Student: The target is a GldM C-terminal domain-containing protein from an unclassified member of the Bacteroidota, and the stretch shown may be only one domain of it: MKKIFIILAVMLAGYLPELNAQESKAPASCKVYLNDKVISDVTIADALAWTELTPPTVQCDDGKIYKLETFQINYLTLKPFMNKDFGIGEGGFPILARDAIKNGNVGDTVILKEVTYTDEKGNKNTLPIISIKLK
The binder is a nanobody of 121 residues, and it starts as: EVQLVESGGGTVQPGGSLRLSCEVSGTDISLLITGWDRQAPGKQRELVATIIDEDRIGYADSVKGRFAISRDKDKNTVYLEMNNLKPEDTAVYYCDVIPLYYGGPGNGESWGQGTQVTVSS

This is the structural model for those sequences.
Amino acid sequence: MKKIFIILAVMLAGYLPELNAQESKAPASCKVYLNDKVISDVTIADALAWTELTPPTVQCDDGKIYKLETFQINYLTLKPFMNKDFGIGEGGFPILARDAIKNGNVGDTVILKEVTYTDEKGNKNTLPIISIKLK
Amino acid sequence: EVQLVESGGGTVQPGGSLRLSCEVSGTDISLLITGWDRQAPGKQRELVATIIDEDRIGYADSVKGRFAISRDKDKNTVYLEMNNLKPEDTAVYYCDVIPLYYGGPGNGESWGQGTQVTVSS
């Protein structure tokens, strides 16, 4: 009389949830690297080492390394209080954004939006917003 | 996926007070940088207040001392207390959010439909 658990085990074994595999595996998180470190809160000097000749790299679960290509950039500071849109970076910061970072304060936030890379199939991919505190 | 609903606008006399609310759904507000912008007719949108966390709060000079931003994490709501209102505070007020840190939750930058504040002269 206790054979119902076999049906539940089959349904819970993930056999049916493999339907997501038809749309390709959901990518695990991609990680962005600056100077061989996973990007996180960075010093001003580390942020300024970011150039279009040596852009950050993107590594996803496929084990391949891509170059970060484009992004929109905002600069949030509380002294003075502003959230400045500096436009589009192409591998490196726009000149005015670079100047703001160079003259910035510890605790200021660099916000990268619509961050892109091109994968090995030639598809353009967009990463989530990247918020980075200057330290 | 992140949704914002602003409310609490209205018409007041100079010197009056209002409290704006921004109810956030789709993520926990403690994982967001949250703020308020405003746009008066014929003017550019301007930053009013930002709360990064309870220790990092900024205000525009024009509202400092009169406005207070706060959050209620249990209600997942951001507030703007506006006191001693002046005719120049007349604008549409927008709540906005962005992720607090890299890899944080949220789909990107979001803002609501806005709520009108009118200070009759």
């Amino acid at each position: 009389m206790k054979k119902i658990f076999i049906i539940l085990a089959v349904m819970l074994a993930g056999y049916l949830p493999e339907l997501n595999a038809q749309e390709s595996k959901a990518p695990a998180s991609c990680k962005v690297y600056l100077n061989d470190k996973v990007i996180s809160d960075v010093t001003i000097a580390d942020a300024l080492a970011w150039t279009e000749l040596t852009p950050p790299t993107v590594q996803c679960d496929d084990g391949k390394i891509y170059k970060l290509e484009t992004f929109q950039i905002n600069y949030l500071t509380l002294k003075p209080f502003m959230n400045k849109d500096f436009g589009i970076g192409e591998g490196g910061f726009p000149i005015l954004a670079r100047d703001a970072i160079k003259n910035g304060n510890v605790g200021d936030t660099v916000i990268l939006k619509e961050v892109t890379y091109t994968d090995e199939k030639g598809n353009k991919n967009t990463l989530p917003i990247i918020s980075i505190k200057l330290k | 996926e992140v949704q914002l609903v602003e409310s609490g606008g209205g018409t007041v006399q100079p010197g009056g007070s209002l409290r704006l609310s921004c109810e956030v759904s789709g993520t926990d507000i403690s994982l967001l940088i949250t703020g308020w912008d405003r746009q008066a007719p014929g003017k550019q949108r301007e930053l009013v207040a930002t709360i990064i966390d309870e220790d990092r709060i900024g205000y525009a000079d024009s509202v400092k001392g009169r406005f207070a931003i706060s959050r209620d994490k249990d209600k997942n709501t951001v507030y703007l207390e506006m006191n001693n209102l002046k005719p120049e505070d007349t604008a549409v007020y927008y709540c906005d959010v962005i992720p607090l840190y890299y890899g944080g939750p949220g789909n990107g930058e979001s803002w609501g439909q806005g709520t009108q504040v009118t200070v009759s002269s």
Both chains are numbered sequentially. What is this protein, and what does the binding site look like?

Tutor: GldM belongs to the machinery behind gliding motility and protein secretion in these bacteria. The site is mostly greasy: target residues Val32, Val38, Ile39, Leu76, Leu78, Phe81, Met82, Ile111, Ile129 and Ile130 offer nonpolar surface. Around them sit charged residues, chiefly Lys113, Lys133 and Asp41, and strand backbone that can hydrogen-bond. Everything we discuss, structures and shifts in binding alike, is a model's forecast, not an observation.

Student: How does the starting nanobody sit on it?

Tutor: In the model, CDR1 Ile33 and CDR2 Ile52 rest against target Leu76, with Ile52 also reaching Leu78. Framework Leu47 and CDR2 Thr50 cover target Phe81. CDR3 does much of the rest. Ile98 meets target Ile111, and Pro99 meets Ile129 while its backbone hydrogen-bonds to Ser131. Tyr102 lies over Val32, Ile39 and Ile130, and Glu109 forms a salt bridge with Lys113. One awkward spot is CDR2 Arg56, a positive charge near the target's Lys133.

Student: Take two CDR3 replacements together, tyrosine 101 to arginine and glycine 108 to valine. Where does that candidate stand relative to the template?

Tutor: Ahead of it, by prediction. Tyr101 only grazes target Ser131, and Arg101 does the same. Gly108 brushes Ile129, while Val108 has no lasting contact. These contacts don't explain the gain, and the pair can't be split. Both replacements join the template.

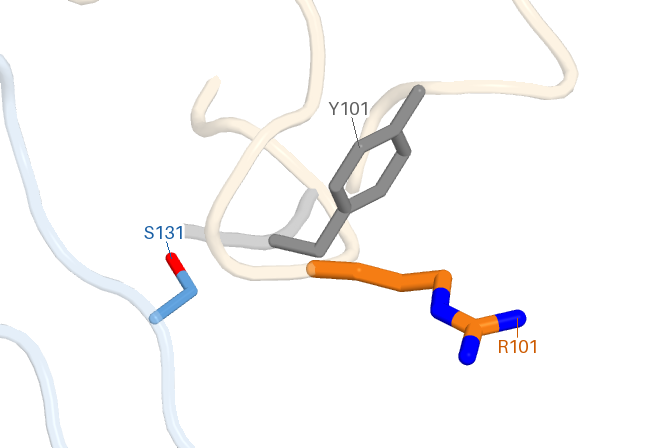
Arginine replaces tyrosine at binder position 101, near target Ser131 (old side chain gray, new one orange, target blue). Throughout, dashed lines are the polar contacts of just the one model drawn; some don't hold up in repeat predictions, and the text doesn't count them.

Student: Next, proline 99 to tyrosine, in CDR3. Is that candidate predicted to improve on the template?

Tutor: No, it is predicted to be a large step backward. Pro99 rests on target Ile129, and its backbone hydrogen-bonds to Ser131. With Tyr99 the model finds no placement it trusts, so new contacts can't be read. Perhaps the bulky aromatic ring doesn't fit where compact proline did. The template stays.

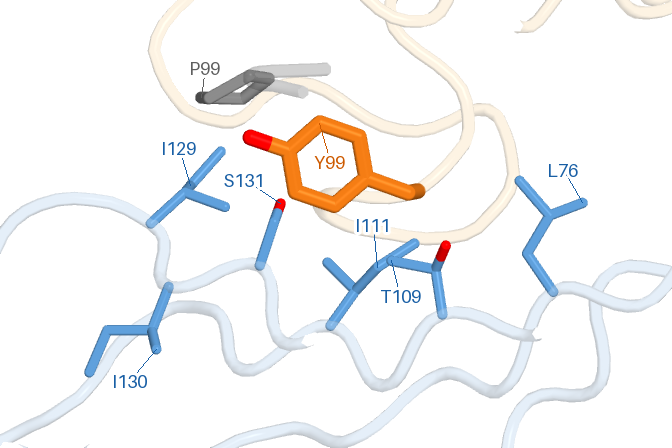
Proline 99 to tyrosine, laid onto the earlier pose, with target Leu76, Thr109, Ile111, Ile129, Ile130 and Ser131.

Student: What's the verdict on leucine 100 to tyrosine plus tyrosine 102 to tryptophan, both in CDR3?

Tutor: Unfavourable, with much weaker binding predicted. Leu100 merely skims target Ser131. Tyr102 does more: its side chain hydrogen-bonds to the backbone of Val32 and covers Val38, Ile39 and Ile130, and its backbone pairs with that of Ser131. The new complex isn't modelled reliably. Added bulk may be the trouble, but the pair hides which residue is to blame. The template is unchanged.

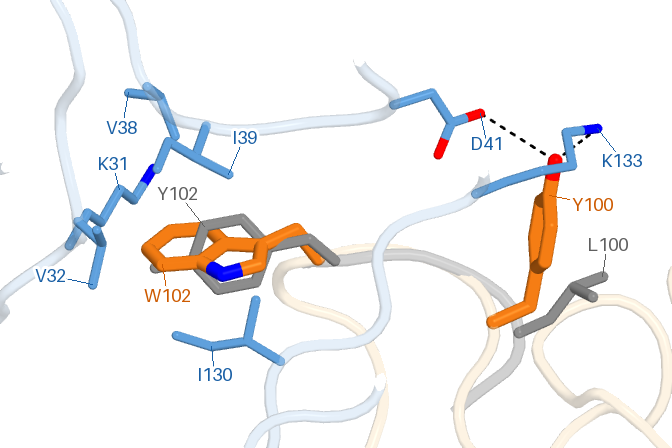
Leucine 100 to tyrosine and tyrosine 102 to tryptophan, with target Lys31, Val32, Val38, Ile39, Asp41, Ile130 and Lys133.

Student: Now threonine 50 to phenylalanine in CDR2, with tyrosine 102 to methionine in CDR3. Is binding predicted to strengthen or weaken?

Tutor: To weaken, and by a lot. Thr50 sits against target Phe81, and Tyr102 holds the contacts just described. Neither new residue gets a dependable position. Methionine lacks tyrosine's hydroxyl, so losing the hydrogen bond to Val32 could contribute, though Phe50 may matter as much. The template carries on as it was.

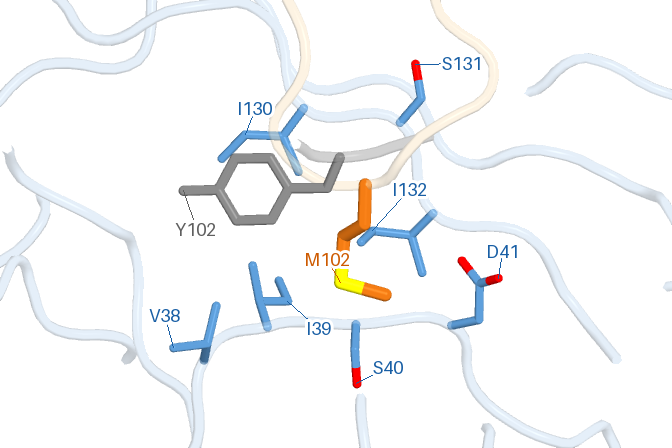
Threonine 50 to phenylalanine and tyrosine 102 to methionine, the close-up showing position 102 on the earlier pose with target Val38, Ile39, Ser40, Asp41, Ile130, Ser131 and Ile132.

Student: Proline 99 again, this time to tryptophan. Where does it stand against the template?

Tutor: Far behind, the model predicts. The same Ile129 contact and Ser131 hydrogen bond are at stake, and again no believable pose emerges. Like tyrosine, tryptophan is a large aromatic, so size is the likely common problem. Pro99 remains.

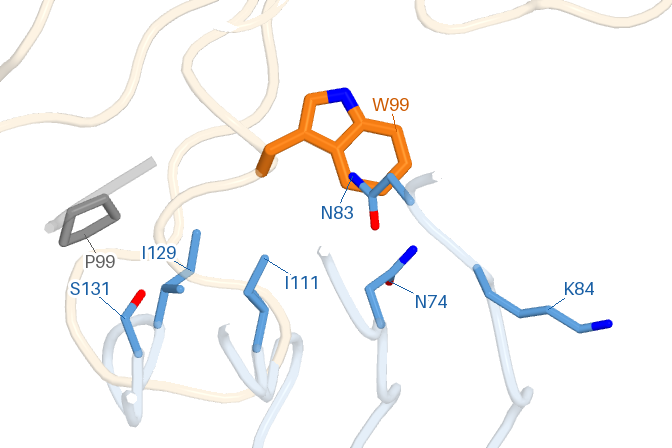
Proline 99 to tryptophan, laid onto the earlier pose, with target Asn74, Asn83, Lys84, Ile111, Ile129 and Ser131.

Student: Glycine 58 to isoleucine, in CDR2: is an improvement predicted?

Tutor: No, a big step backward is predicted. Gly58 lightly touches target Leu78 and Phe81. Isoleucine should like such greasy neighbours, yet the model can't place it with confidence. One inference is that there is little room for a side chain here. Gly58 stays.

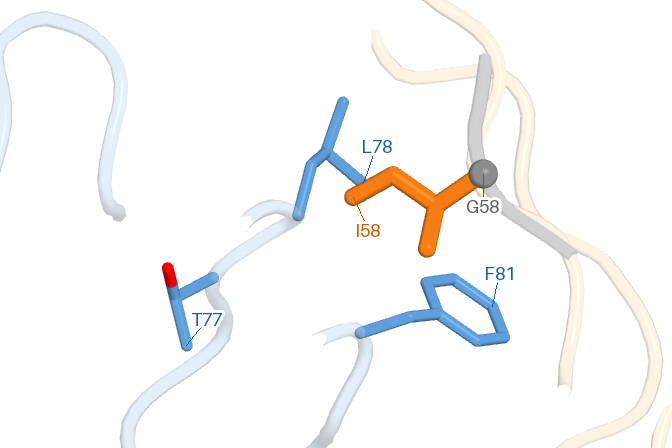
Glycine 58 to isoleucine, laid onto the earlier pose, with target Thr77, Leu78 and Phe81.

Student: And glycine 58 to phenylalanine? What's the verdict?

Tutor: Unfavourable again, with binding predicted to be far weaker. The slight contacts with Leu78 and Phe81 give way to an interface the model can't resolve. An aromatic partner for Phe81 sounds appealing, but bulk may again outweigh it. The template keeps its glycine.

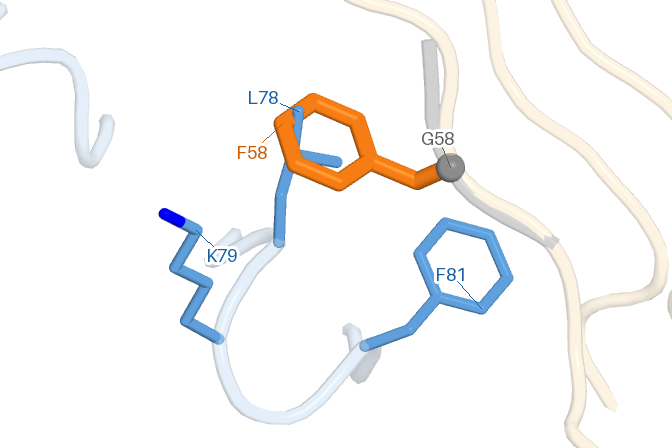
Glycine 58 to phenylalanine, laid onto the earlier pose, with target Leu78, Lys79 and Phe81.

Student: Leucine 100 to asparagine, in CDR3. Stronger or weaker?

Tutor: Stronger, according to the prediction. Leu100 does little beyond grazing target Ser131. Asn100 hydrogen-bonds to Lys133 through both its backbone and its side chain. A polar amide can plausibly engage a lysine in a way leucine's hydrocarbon side chain can't. Asn100 enters the template.

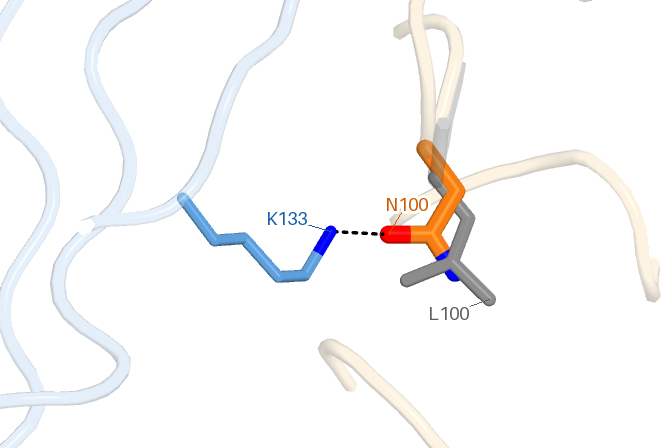
Leucine 100 to asparagine, with target Lys133.

Student: From there, where does asparagine 100 to tyrosine stand relative to the template?

Tutor: Well behind it, by prediction. The two hydrogen bonds to target Lys133 can no longer be counted on, because the model has no firm pose for Tyr100. Tyrosine is polar too, so its larger, aromatic side chain is the likelier difficulty. Asn100 is kept.

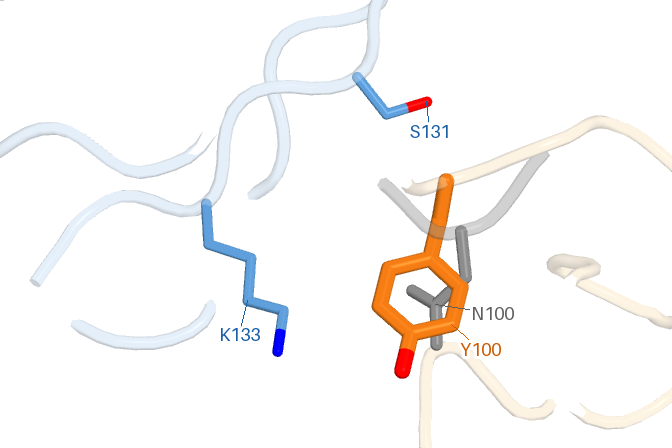
Asparagine 100 to tyrosine, with target Ser131 and Lys133.

Student: Glycine 106 to methionine, further along CDR3. Is that predicted to be an improvement?

Tutor: No, a step backward is predicted, though not as steep as the last one. Gly106 brushes target Pro128 and Ile129, and Met106 touches only Pro128. Elsewhere, Arg56 loses a hydrogen bond to the backbone of Gly107, Tyr102 loses its contact with Val32, and Glu109 no longer lies along Lys113. The longer side chain may be disturbing its surroundings. Gly106 stays.

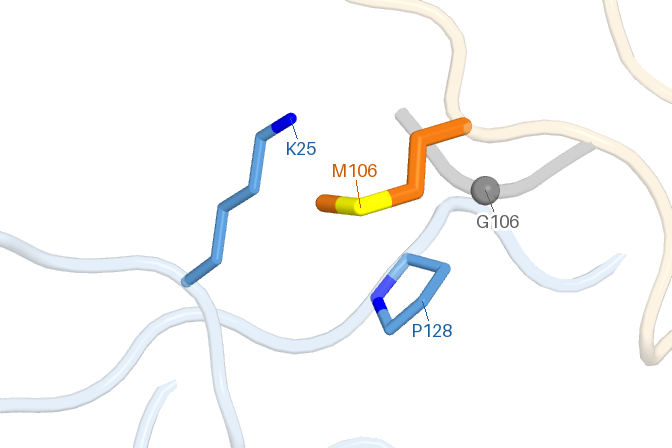
Glycine 106 to methionine, with target Lys25 and Pro128.

Student: What's the verdict on tyrosine 102 to isoleucine, with nothing else altered?

Tutor: Unfavourable: binding is predicted to drop sharply. Tyr102 now covers target Val32, Val38, Ile39 and Ile130, as well as making its hydrogen bonds. Isoleucine is greasy enough for that patch but can't form tyrosine's side-chain hydrogen bond to Val32, which may be why the model finds no secure pose. Tyr102 stays.

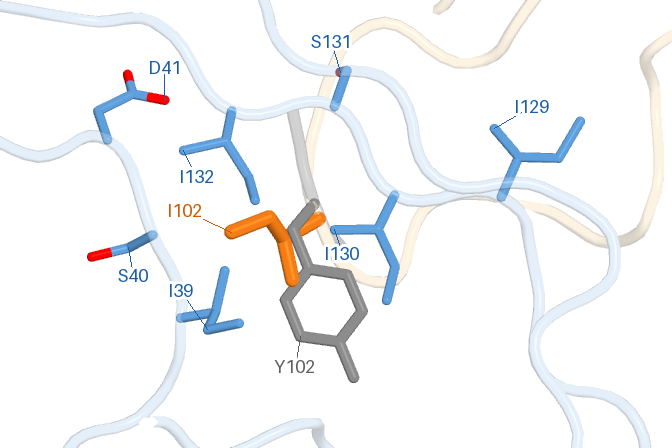
Tyrosine 102 to isoleucine, with target Ile39, Ser40, Asp41, Ile129, Ile130, Ser131 and Ile132.

Student: Proline 99 to aspartate together with asparagine 100 to arginine. Does that strengthen or weaken binding?

Tutor: It is predicted to weaken it severely. Pro99's contact with target Ile129 and Asn100's hydrogen bonds to Lys133 are both put at risk, and neither new residue is placed reliably. Aspartate is a poor match for greasy Ile129, and arginine would bring a positive charge towards Lys133. Either could be the cause. The template is untouched.

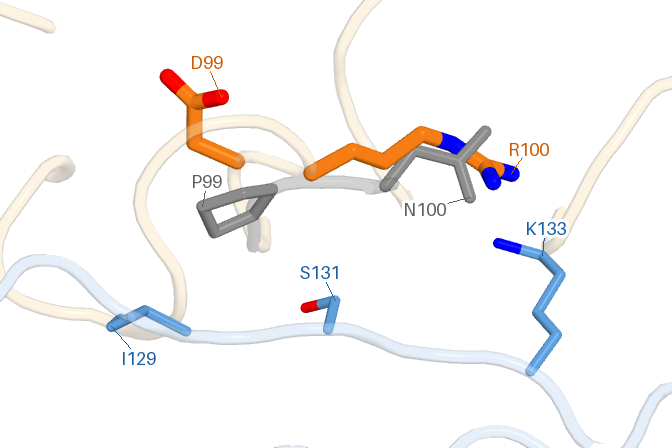
Proline 99 to aspartate and asparagine 100 to arginine, laid onto the earlier pose, with target Ile129, Ser131 and Lys133.

Student: Glutamate 54 to aspartate, in CDR2. Where does this candidate stand?

Tutor: Ahead of the template, by prediction. Neither Glu54 nor Asp54 has a lasting contact with the target. Nearby, Ile52 gives up its contact with Leu76, while Arg56 is no longer crowded against Lys133. Easing that repulsion might help, but the contacts don't settle it. Asp54 is carried forward.

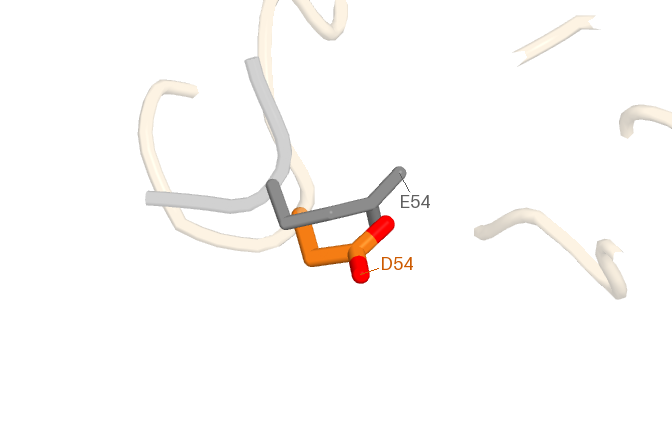
Glutamate 54 to aspartate, with no target residue close enough to be drawn.

Student: Tyrosine 102 to histidine: is it predicted to be an improvement?

Tutor: No, a large step backward is predicted. His102 still covers target Ile39 and Ile130 and keeps the backbone pairing with Ser131. It loses Val32 and Val38, including the side-chain hydrogen bond to Val32's backbone, and Asn100's backbone lets go of Lys133. Histidine's smaller, more polar ring probably suits this greasy patch less well. Tyr102 remains.

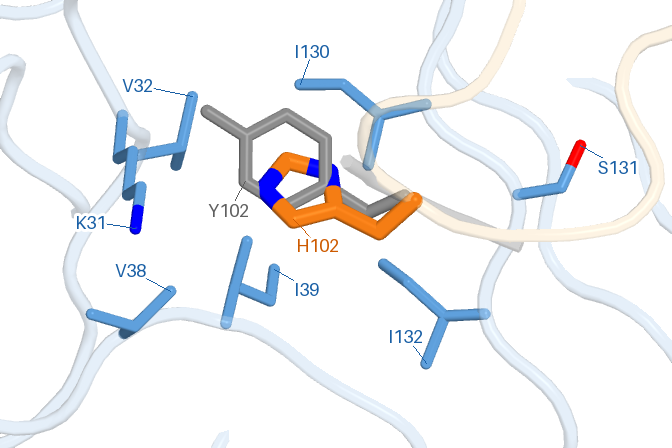
Tyrosine 102 to histidine, with target Lys31, Val32, Val38, Ile39, Ile130, Ser131 and Ile132.

Student: What's the verdict on isoleucine 98 to alanine with proline 99 to glycine?

Tutor: Unfavourable, with far weaker binding predicted. Ile98 sits on target Ile111 and Ile129, and Pro99 shares Ile129. In the new model the binder docks differently: Ala98 grazes Asn74, Asp85 and Lys113, and Gly99 grazes Asn83. Both replacements strip away nonpolar surface, a plausible reason for losing the original fit, but their shares can't be separated. The template holds.

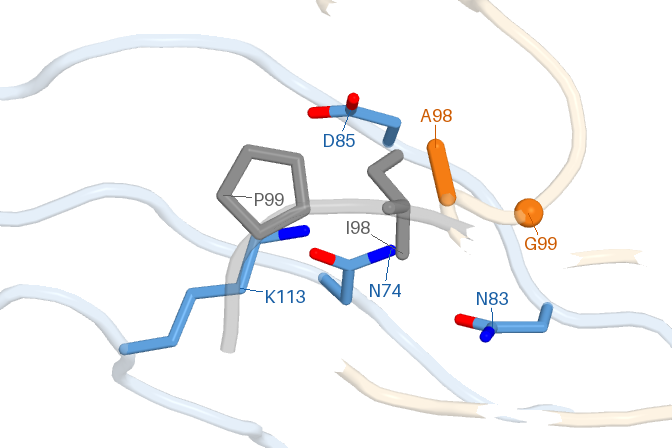
Isoleucine 98 to alanine and proline 99 to glycine, the old binder laid onto the new pose, with target Asn74, Asn83, Asp85 and Lys113.

Student: Two in CDR2, then: threonine 50 to tyrosine and tyrosine 59 to tryptophan. Stronger or weaker?

Tutor: Much weaker, the model predicts. Thr50 rests on target Phe81, and Tyr59 just reaches it. The new pair gets no trustworthy pose. Both side chains grow, so crowding around Phe81 is possible, but neither was tried alone. Thr50 and Tyr59 stay.

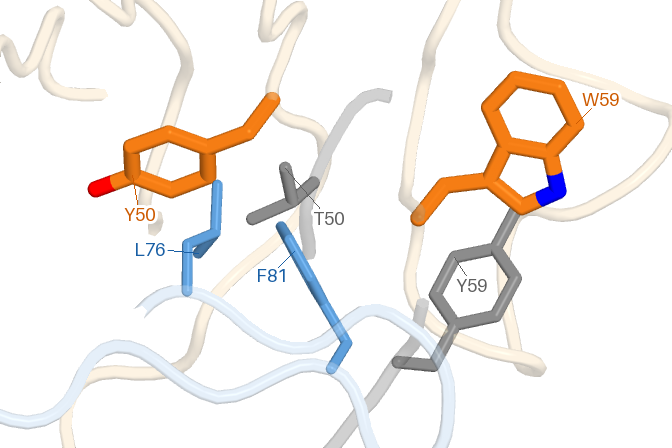
Threonine 50 to tyrosine and tyrosine 59 to tryptophan, with target Leu76 and Phe81.

Student: And glycine 58 to arginine? Where does it stand against the template?

Tutor: Far behind, by prediction. Once more the light touches on target Leu78 and Phe81 are replaced by an uncertain pose. Isoleucine, phenylalanine and arginine differ in chemistry but are all much bigger than glycine, which points to size. Gly58 stays.

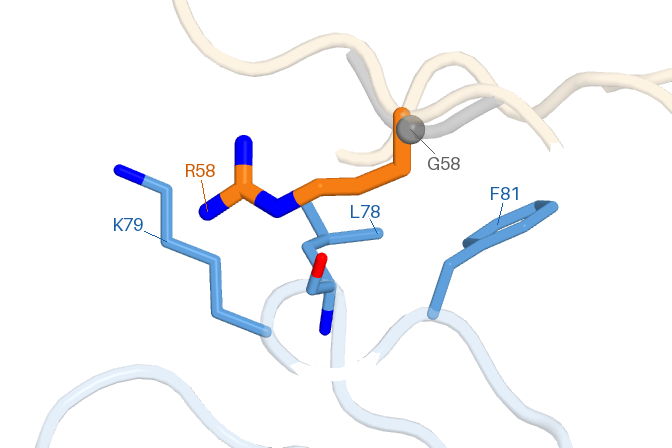
Glycine 58 to arginine, laid onto the earlier pose, with target Leu78, Lys79 and Phe81.

Student: So which design is the overall best?

Tutor: The template as it stood once Asp54 came in, which also carries Asn100, Arg101 and Val108. It is predicted to bind far better than the starting nanobody, though its modelled interface earns only moderate confidence. Its sequence is: EVQLVESGGGTVQPGGSLRLSCEVSGTDISLLITGWDRQAPGKQRELVATIIDDDRIGYADSVKGRFAISRDKDKNTVYLEMNNLKPEDTAVYYCDVIPNRYGGPGNVESWGQGTQVTVSS

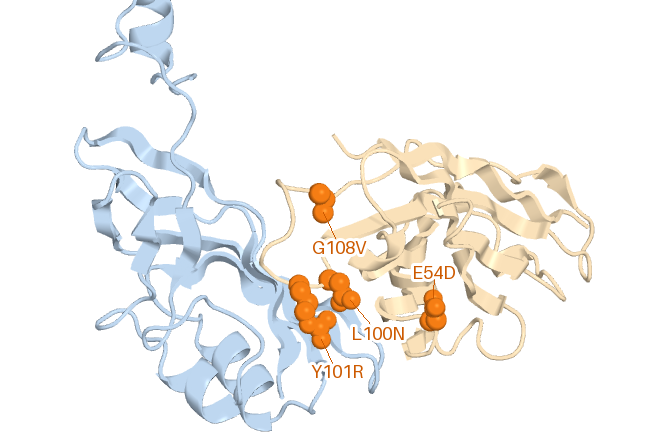
The whole final complex, target pale blue and binder pale orange, with the side chains that differ from the start as orange spheres.

Student: What does this target want from a binder, then?

Tutor: The predictions favour a CDR3 that is greasy where it meets the target's isoleucines and polar where it meets the lysines. At position 102, keep tyrosine, which joins nonpolar cover to a hydrogen bond with Val32; isoleucine and histidine each fail alone, and tryptophan and methionine fail in pairs. At 99, keep compact proline against Ile129, since large aromatics fail there by themselves. Ile98 looks valuable beside Ile111 and Ile129, but it was only altered along with Pro99.

At 100, a modest polar side chain such as asparagine suits Lys133. Avoid tyrosine there, and be wary of arginine, tested only in a pair. Glu109 pairs sensibly with Lys113, though no replacement tests it. Arg101 forms a salt bridge with Asp41 in the final model but also sits near Lys133, and its benefit can't be separated from Val108's.

In CDR2, leave Gly58 bare, and treat larger residues at 50 with caution, as they were tried only in pairs. Small, nonpolar contacts from Ile33, Leu47 and Ile52 cover Leu76, Leu78 and Phe81 without having been tested. Gly106 is also better left small. Asp54 is favoured over glutamate, for reasons the contacts leave open.